A phenylalanine in a loop of bacterial ribosome-binding factor A offered its ring to both chains of a designed antibody Fv, and that Fv was the starting point for the variants below. All of the structures and binding outcomes described here were computed by a model, and none was measured.

Target sequence: MAKIRTGRVGEQIKKELSLLIQTELKDPRIGFITVTGVDVTNDLSQAKVYLSVLGDEEQKTSSLKALDKANGYLRSELGKRIRLRHIPELIFKIDESIAYGSRIEKLLSDIDKDEK

Starting Fv: VH: EVQLQESGPSLVKPSQTLSLTCSVTGDSITSGYWSWIRKFPGNKLEYMGYISYSGSTYYHPSLKSRISITRDTSKNQHYLQLSSVTTEDTATYYCANGRLEYWGEGTLVTVSA VL: DIVLTQSPATLSVTPGDSVSLSCRASQSFEYDLHWYQQKSHESPRLLIKYLSVRASGIPSRFSGSGSGTDFTLSINSVETEDFGMYFCQQLIADSLTFGGGTKLEIK

Modelled complex:
């Protein structure tokens, strides 16, 4: 039950945040960004916001810095659009899920191999 | 407000390097992102890449071995170079700002022997 | 890469008609869908950004909607200046692609 509710909150934050980043932020350092996922803690205190950025590590770093600088503004604007008691603290991260998933599968494969 | 204009040769021979200039007015190329897009015969659009406010670049993976985007901030211009062209590179080439809101007029480049 | 399939390829209408142009994505996404108009001998012009937000100076007869894999550009009461090509465009997970276009032409 808690996972279903936090999943719905996560999707709502993903929707509204995607629109806010693209329509309200004027920072020229914000590049080609996609919000790929939002994971909210069970107590709704934190939201991890995963981003995909078209570009290399410099563009990723610059985009993260710009979003962190705008964190308070984005959280305030979310509060106007989402009816929650508290808007979670936003933690911006680069989405490395494909690369991360491949590393996890390799590690699990190495562990599961019959070296024993 | 932002205006972009492409310029360069309209005819390039196979195996040569296609070189185009984008002249920008109404904004500085040291702010934001600056893109190249091309439209093939038959109306297919392809995003080619960008150069950022800091001079960092992104290139479409299919073009990465042949493409170079550079700039001259003192002239407020950025440049496209595409090496080893073939007739399949015949297209109208556009430059645009990073959000693809403002586009240049486009320039047709024909690759022909 | 996400493939955007636009239909119909050509849509013939009389000025005053209301029309809908379809863009279907090979993968589901939500908001990073944009629409461009390109008239003969002109450069592309941004119409709708982020699914439903009209770009500056775009008349209210243009609107965008959709979800999942199915997206629509609607033109309410087509005017003679609206004839031309229409393209959808997306950016998701390192991919920036355009649809094949729909030609809106006079009947």
């Amino acid at each position: 039950m808690a996972k279903i509710r936090t999943g719905r909150v996560g999707e709502q934050i993903k929707k509204e945040l995607s629109l806010l980043i693209q329509t309200e932020l004027k920072d020229p350092r914000i590049g080609f960004i996609t919000v790929t996922g939002v994971d909210v803690t069970n107590d709704l205190s934190q939201a991890k916001v995963y981003l995909s950025v078209l570009g290399d590590e410099e563009q990723k770093t610059s985009s993260l810095k710009a979003l962190d600088k705008a964190n308070g503004y984005l959280r305030s604007e979310l509060g106007k659009r989402i009816r929650l008691r508290h808007i979670p603290e936003l933690i911006f991260k680069i989405d490395e899920s494909i690369a991360y998933g491949s590393r996890i599968e390799k590690l699990l494969s190495d562990i599961d191999k019959d070296e024993k | 407000e932002v205006q972009l204009q492409e310029s360069g040769p309209s005819l390039v021979k196979p195996s040569q390097t296609l070189s185009l200039t984008c002249s920008v007015t109404g904004d500085s190329i040291t702010s934001g992102y600056w893109s190249w897009i091309r439209k093939f015969p038959g109306n297919k659009l392809e995003y080619m890449g960008y150069i950022s406010y800091s001079g960092s670049t992104y290139y479409h993976p299919s073009l990465k071995s042949r493409i170079s985007i550079t700039r001259d901030t003192s002239k407020n211009q950025h440049y496209l170079q595409l090496s080893s062209v073939t007739t399949e590179d015949t297209a109208t080439y556009y430059c645009a700002n990073g959000r693809l809101e403002y586009w240049g007029e486009g320039t047709l480049v024909t690759v022909s022997a | 890469d996400i493939v955007l399939t636009q239909s119909p390829a050509t849509l013939s209408v009389t000025p005053g008609d209301s029309v809908s142009l379809s863009c279907r994505a090979s993968q589901s996404f939500e908001y990073d869908l944009h629409w461009y108009q390109q008239k003969s001998h002109e450069s592309p012009r941004l119409l709708i950004k982020y699914l439903s937000v009209r770009a500056s100076g775009i008349p209210s007869r243009f609107s965008g909607s959709g979800s999942g894999t199915d997206f629509t550009l609607s033109i309410n009461s087509v005017e003679t200046e609206d004839f031309g090509m229409y393209f959808c465009q997306q950016l998701i997970a390192d991919s920036l692609t355009f649809g094949g276009g729909t030609k809106l032409e006079i009947k």

Residues are numbered sequentially along each chain. The phenylalanine, target F32, lay against heavy-chain Y33 and Y50 and light-chain L91 and L96. Around it, the heavy chain met target R29 to G31 and L54, while the light chain reached the target strand residues T34 and S52 and a helix bearing K15, L19 and Q22.

## Light-chain I92D

Light-chain I92D was likely, relative to the starting design, to be highly detrimental to binding the target. In CDR-L3, the isoleucine had packed against target T34, whereas the aspartate only grazed it. Light-chain E30 and D32 found new contacts on the same strand, but these evidently did not compensate. A short, charged side chain was probably a poor cover for this surface, since carboxylates are costly to withdraw from water. The change was dropped.

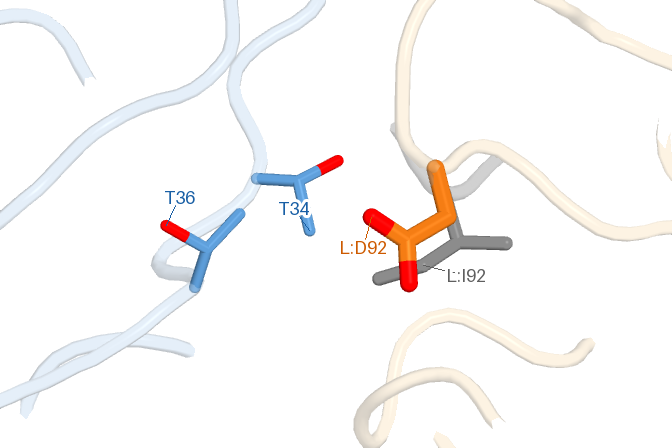
Light-chain I92D beside target T34 and T36, with the old side chain in gray, the new one in orange and target residues in blue. Only one of the repeated predictions is pictured each time, with dashes for its possible hydrogen bonds; some don't hold up in repeat predictions, and the text doesn't count them.

## Light-chain Y50H

What light-chain Y50H did, in essence, was boost predicted binding. The CDR-L2 tyrosine had rested on target L19 and Q22 and hydrogen-bonded to Q22. Histidine gave up that bond but kept the packing and extended it to target S18. An unfavorable approach of light-chain E30 to target E11 also disappeared. The smaller ring may have sat more comfortably against the helix, and this variant became the running best.

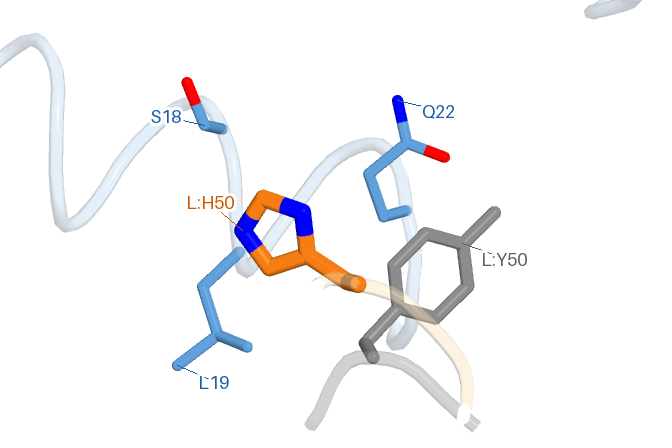
Light-chain Y50H with target S18, L19 and Q22.

## Heavy-chain S35Q

The model suggested that heavy-chain S35Q left affinity for the target far lower than before. The serine, in CDR-H1, had scarcely reached target F32, and the longer glutamine packed against it. Added contact alone therefore did not explain the result. The amide may have crowded the space around the ring or been buried without a hydrogen-bonding partner. Serine was retained.

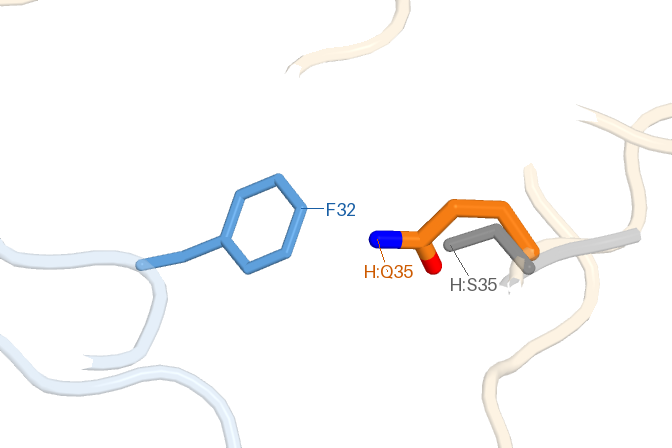
Heavy-chain S35Q with target F32.

## Light-chain F29Y

What light-chain F29Y did to predicted binding was leave it about as it was. The CDR-L1 phenylalanine had no consistent contact with the target, while the tyrosine lay against target T36 and I98. Meanwhile, heavy-chain Y58 lost its packing on target G55, and light-chain L96 its packing on target L54. Gains and losses may have cancelled, and the change was not carried forward.

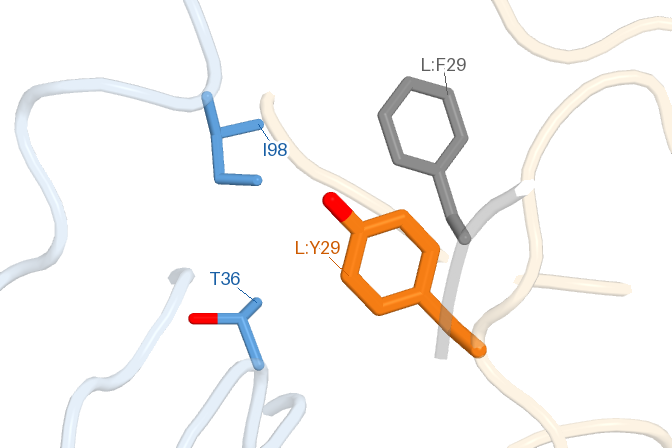
Light-chain F29Y with target T36 and I98, the old binder superimposed on the new pose.

## Heavy-chain Y58L

With heavy-chain Y58L installed, the Fv was expected to prove a much inferior binder. Tyrosine and leucine at this CDR-H2 position both packed on target L54 and G55, so the identity of their partners offered no explanation. A flat ring may cover the exposed backbone at a glycine better than a branched side chain can. Light-chain E30 also returned to the vicinity of the like-charged target E11. The tyrosine stayed.

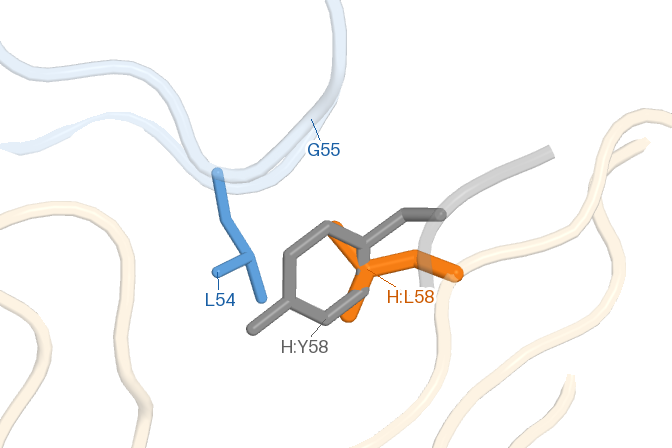
Heavy-chain Y58L with target L54 and G55.

## Light-chain I92Y

Light-chain I92Y was likely, relative to the running best, to be beneficial for binding the target. In the running best, the isoleucine only brushed target T34, T36, S52 and I98. Tyrosine packed against both threonines, and nearby light-chain D94 gained a backbone hydrogen bond to target S52, although heavy-chain R99 lost one to target Q22. A broad, uncharged ring plausibly covered the threonine methyl groups better than isoleucine or aspartate had. The change joined light-chain Y50H in the running best.

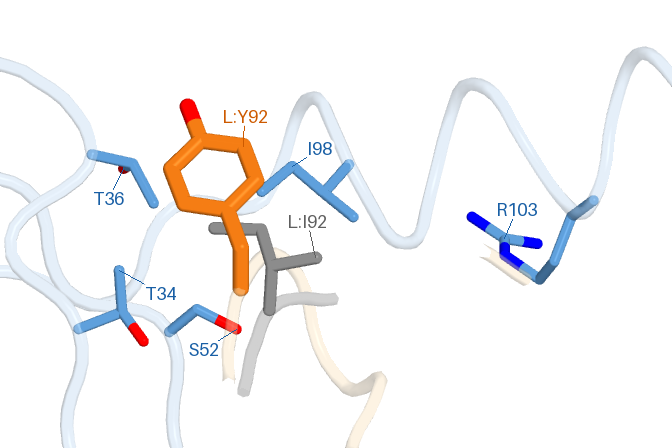
Light-chain I92Y with target T34, T36, S52, I98 and R103.

## Light-chain Y92E

What light-chain Y92E did was sharply reduce predicted binding. Glutamate made only glancing contact with target T34 and T36, where the ring had packed. New contacts from light-chain Y31 to target K14 and from light-chain D32 to target T34 did not rescue it. Both acidic residues had now fared badly here, suggesting that the strand favored an uncharged packing surface over a carboxylate of either length. Tyrosine was kept.

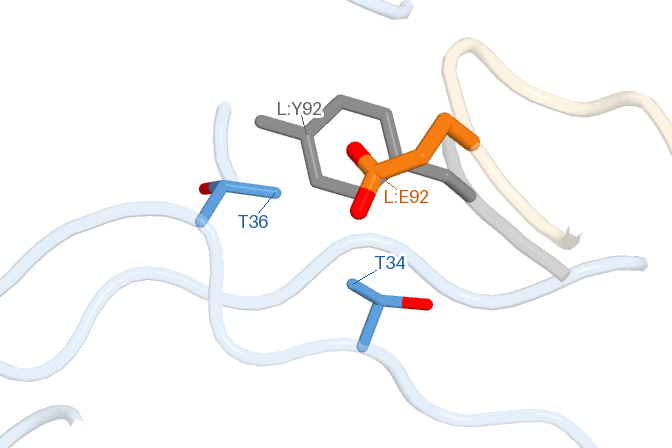
Light-chain Y92E with target T34 and T36.

## Heavy-chain Y33W + light-chain Y31T

The model suggested that heavy-chain Y33W + light-chain Y31T left affinity far below that of the running best. In CDR-H1, Y33 had lain along target R29 to F32 and Q59, hydrogen-bonding to the R29 backbone and to Q59. Tryptophan bonded to the target P28 backbone instead and lost contact with R29 and I30. In CDR-L1, threonine gave up the tyrosine's packing on target K15 and merely skimmed S18. Either a displaced loop contact or an uncovered lysine could have been costly, and the pairing did not separate them. Neither change was kept.

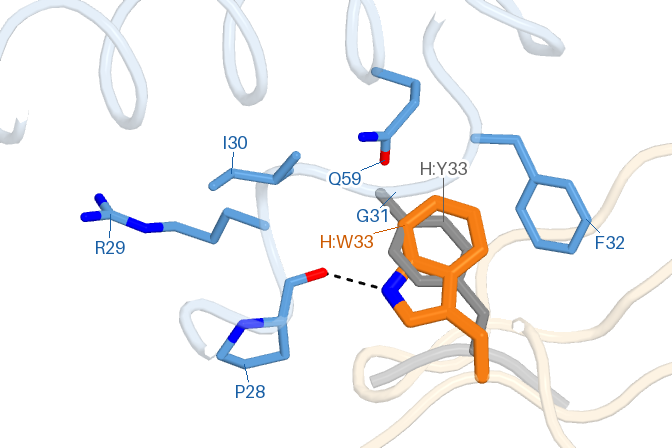
Heavy-chain Y33W with target P28 to F32 and Q59.

## Heavy-chain S56N + G98I

What heavy-chain S56N + G98I did to binding, by prediction, was weaken it. In CDR-H2, asparagine lost the serine's hydrogen bond to target Q59 and stayed at the fringe of E58 and Q59. In CDR-H3, isoleucine packed on target G31 and F32, where glycine had hardly reached F32. However, heavy-chain Y33 lost its packing on F32, and heavy-chain R99 its bond to the target Q22 backbone. The added bulk may have displaced its neighbors, but the lost serine bond could equally have mattered. Both changes were discarded.

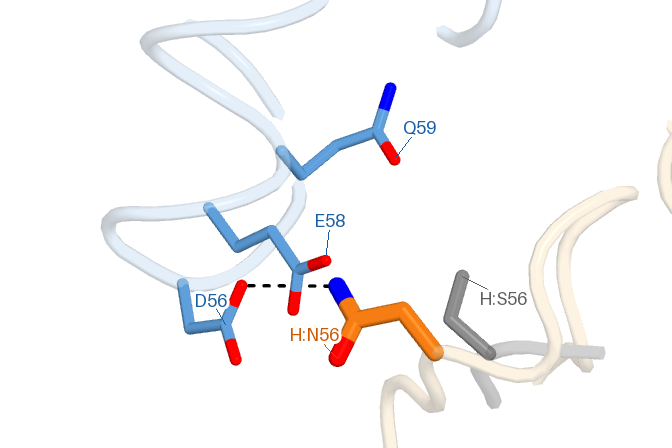
Heavy-chain S56N with target D56, E58 and Q59.

## Heavy-chain G98S

With heavy-chain G98S installed, the Fv was expected to be a roughly equivalent binder. Glycine had been only marginally in touch with target F32, and serine made no lasting contact. Elsewhere, heavy-chain R99 regained a hydrogen bond to target Q22, while heavy-chain Y50 lost its packing on target Q59. A small side chain thus seemed tolerated, which left open whether isoleucine had been too large. Glycine remained.

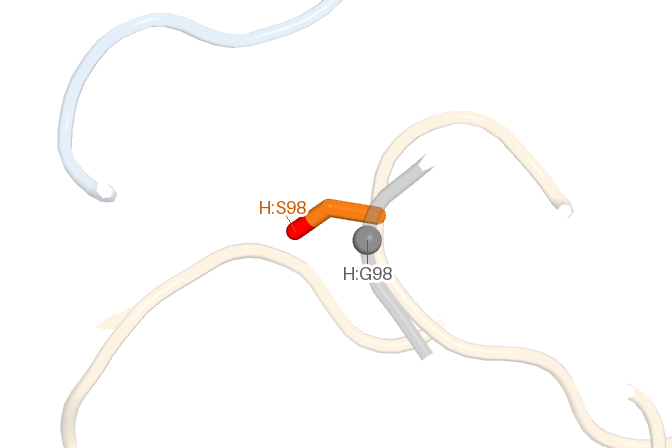
Heavy-chain G98S, with no target residue near enough to be drawn.

## Heavy-chain S54N + light-chain L91W

Heavy-chain S54N + light-chain L91W was likely, relative to the running best, to be beneficial for binding. Heavy-chain position 54, in CDR-H2, stayed peripheral, near target E58, with either residue. In CDR-L3, L91 had packed on target F32 and L54 and made a backbone hydrogen bond to target T34. Tryptophan kept that bond and the F32 contact, exchanged L54 for Q22, and hydrogen-bonded to the target I33 backbone, as an indole NH can and leucine's side chain cannot.

Heavy-chain R99 also settled against target G31 and F32 and bonded to the I30 backbone, while heavy-chain Y33, Y50 and Y53 each lost some contact. The structure pointed to tryptophan as the likelier contributor, but neither change was tested alone. Both entered the running best.

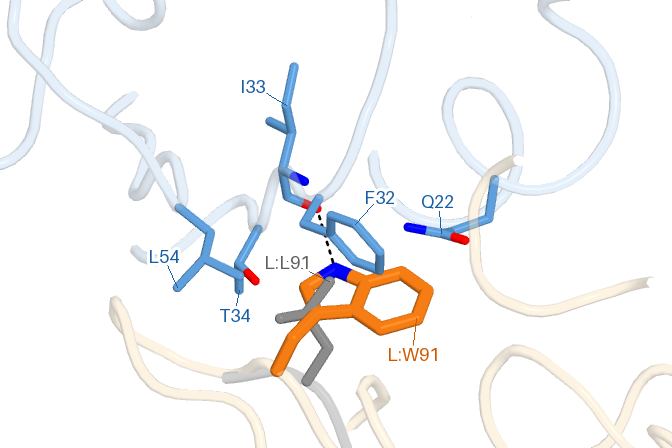
Light-chain L91W with target Q22, F32, I33, T34 and L54.

## Light-chain D94S

What light-chain D94S did, essentially, was leave predicted binding as it was. The CDR-L3 aspartate had used its backbone to hydrogen-bond to target S52, and serine bonded to the backbone of the adjacent target V53 instead. One polar link to the strand apparently served as well as the other, with no evident need for the charge. The running best kept aspartate.

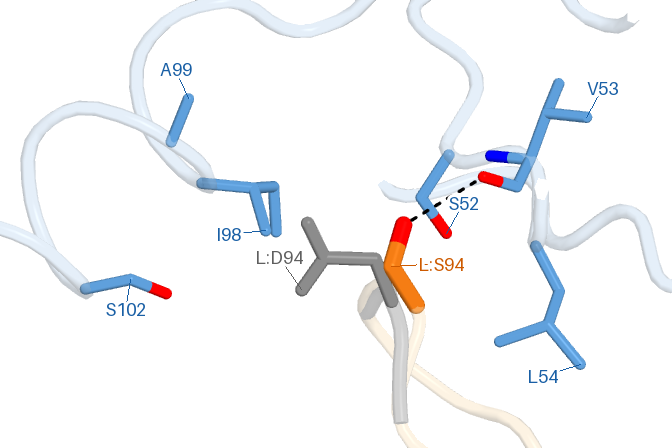
Light-chain D94S with target S52, V53, L54, I98, A99 and S102.

## Heavy-chain Y53I

The model suggested that heavy-chain Y53I left affinity lower than before. The CDR-H2 tyrosine had packed on target R29, and isoleucine contacted both R29 and P28. Yet heavy-chain R99 came away from target G31 and F32, and heavy-chain L100 from F32. An aromatic ring may have suited the arginine better and helped hold the loop in place, a role that a new bond from light-chain A93 to target T34 did not replace. The change was rejected.

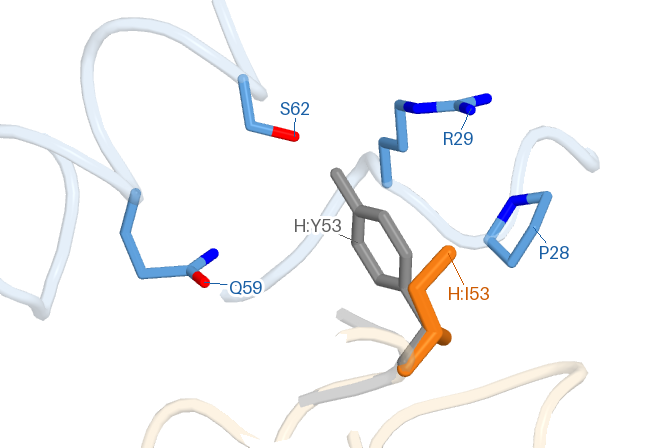
Heavy-chain Y53I with target P28, R29, Q59 and S62.

## Light-chain S95Y

What light-chain S95Y did to predicted binding was weaken it. The CDR-L3 serine had only skirted target L54, and the much larger tyrosine did no more than skirt L54 and E105. Its neighbor, light-chain D94, lost the backbone hydrogen bond to target S52. The ring may have disturbed the loop without earning any packing in return, so serine was retained.

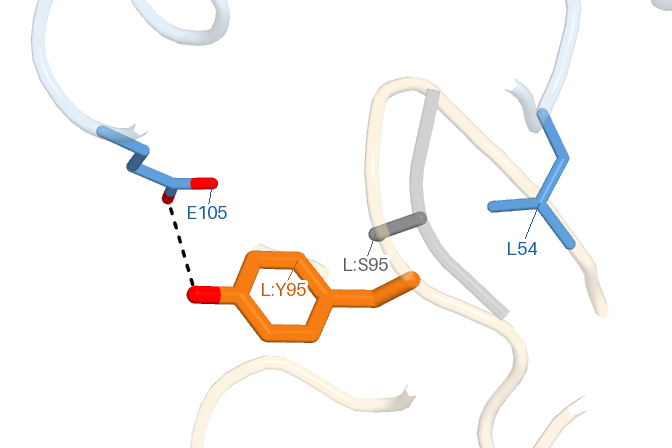
Light-chain S95Y with target L54 and E105.

## Heavy-chain R99P

With heavy-chain R99P installed, the Fv was predicted to be a far poorer binder. The CDR-H3 arginine had hydrogen-bonded to the target I30 backbone and packed along G31 and F32, whereas proline held no stable contact. Heavy-chain L100 also lost target F32, and heavy-chain Y33 traded target I30 for F32. Proline lacks arginine's reach and hydrogen-bond donors, and its rigid backbone may also have reshaped CDR-H3. Arginine stayed.

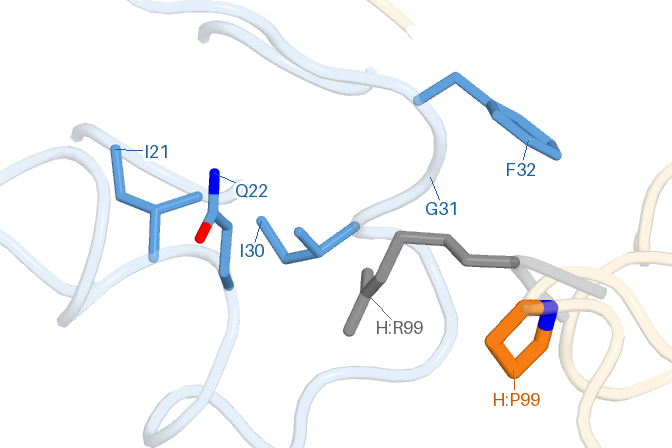
Heavy-chain R99P with target I21, Q22, I30, G31 and F32.

## The resulting design

The best design overall combined heavy-chain S54N with light-chain Y50H + L91W + I92Y. It was predicted to bind far better than the starting Fv, and its interface was modelled with confidence.

Final Fv: VH: EVQLQESGPSLVKPSQTLSLTCSVTGDSITSGYWSWIRKFPGNKLEYMGYISYNGSTYYHPSLKSRISITRDTSKNQHYLQLSSVTTEDTATYYCANGRLEYWGEGTLVTVSA VL: DIVLTQSPATLSVTPGDSVSLSCRASQSFEYDLHWYQQKSHESPRLLIKHLSVRASGIPSRFSGSGSGTDFTLSINSVETEDFGMYFCQQWYADSLTFGGGTKLEIK

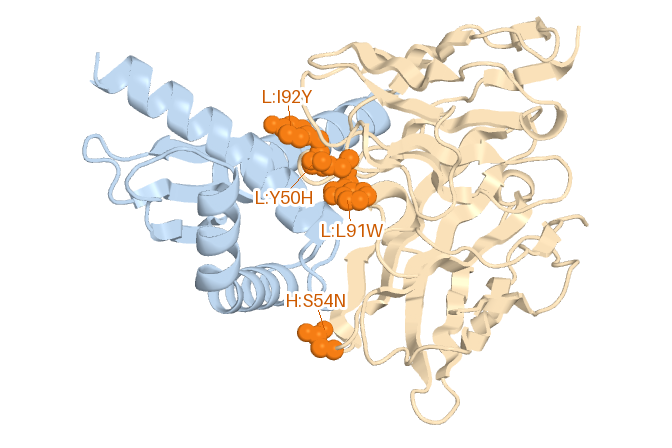
The whole final complex, with the target in pale blue, the binder in pale orange and the side chains that differ from the start as orange spheres.

The predictions favored a binder that surrounded target F32 with aromatic and aliphatic surfaces while hydrogen-bonding to the backbone on either side. Heavy-chain Y47, Y50, R99 and L100 and light-chain W91 and L96 enclosed the ring. Heavy-chain Y33 and R99 supplied side-chain donors to the target loop, and light-chain W91 supplied one to the following strand, although Y33 and W91 were assessed only in paired changes.

Around this center, the predictions favored aromatic side chains: tyrosine at light-chain 92 over target T34 and T36, at heavy-chain 58 over target L54 and G55, and at heavy-chain 53 against target R29, with the compact histidine at light-chain 50 against the helix at target S18, L19 and Q22. Light-chain 29 and 94 and heavy-chain 98 tolerated modest substitutions. The predictions disfavored acids at light-chain 92, proline at heavy-chain 99, branched aliphatic residues at heavy-chain 53 and 58, and the bulkier replacements tried for the serines at heavy-chain 35 and light-chain 95.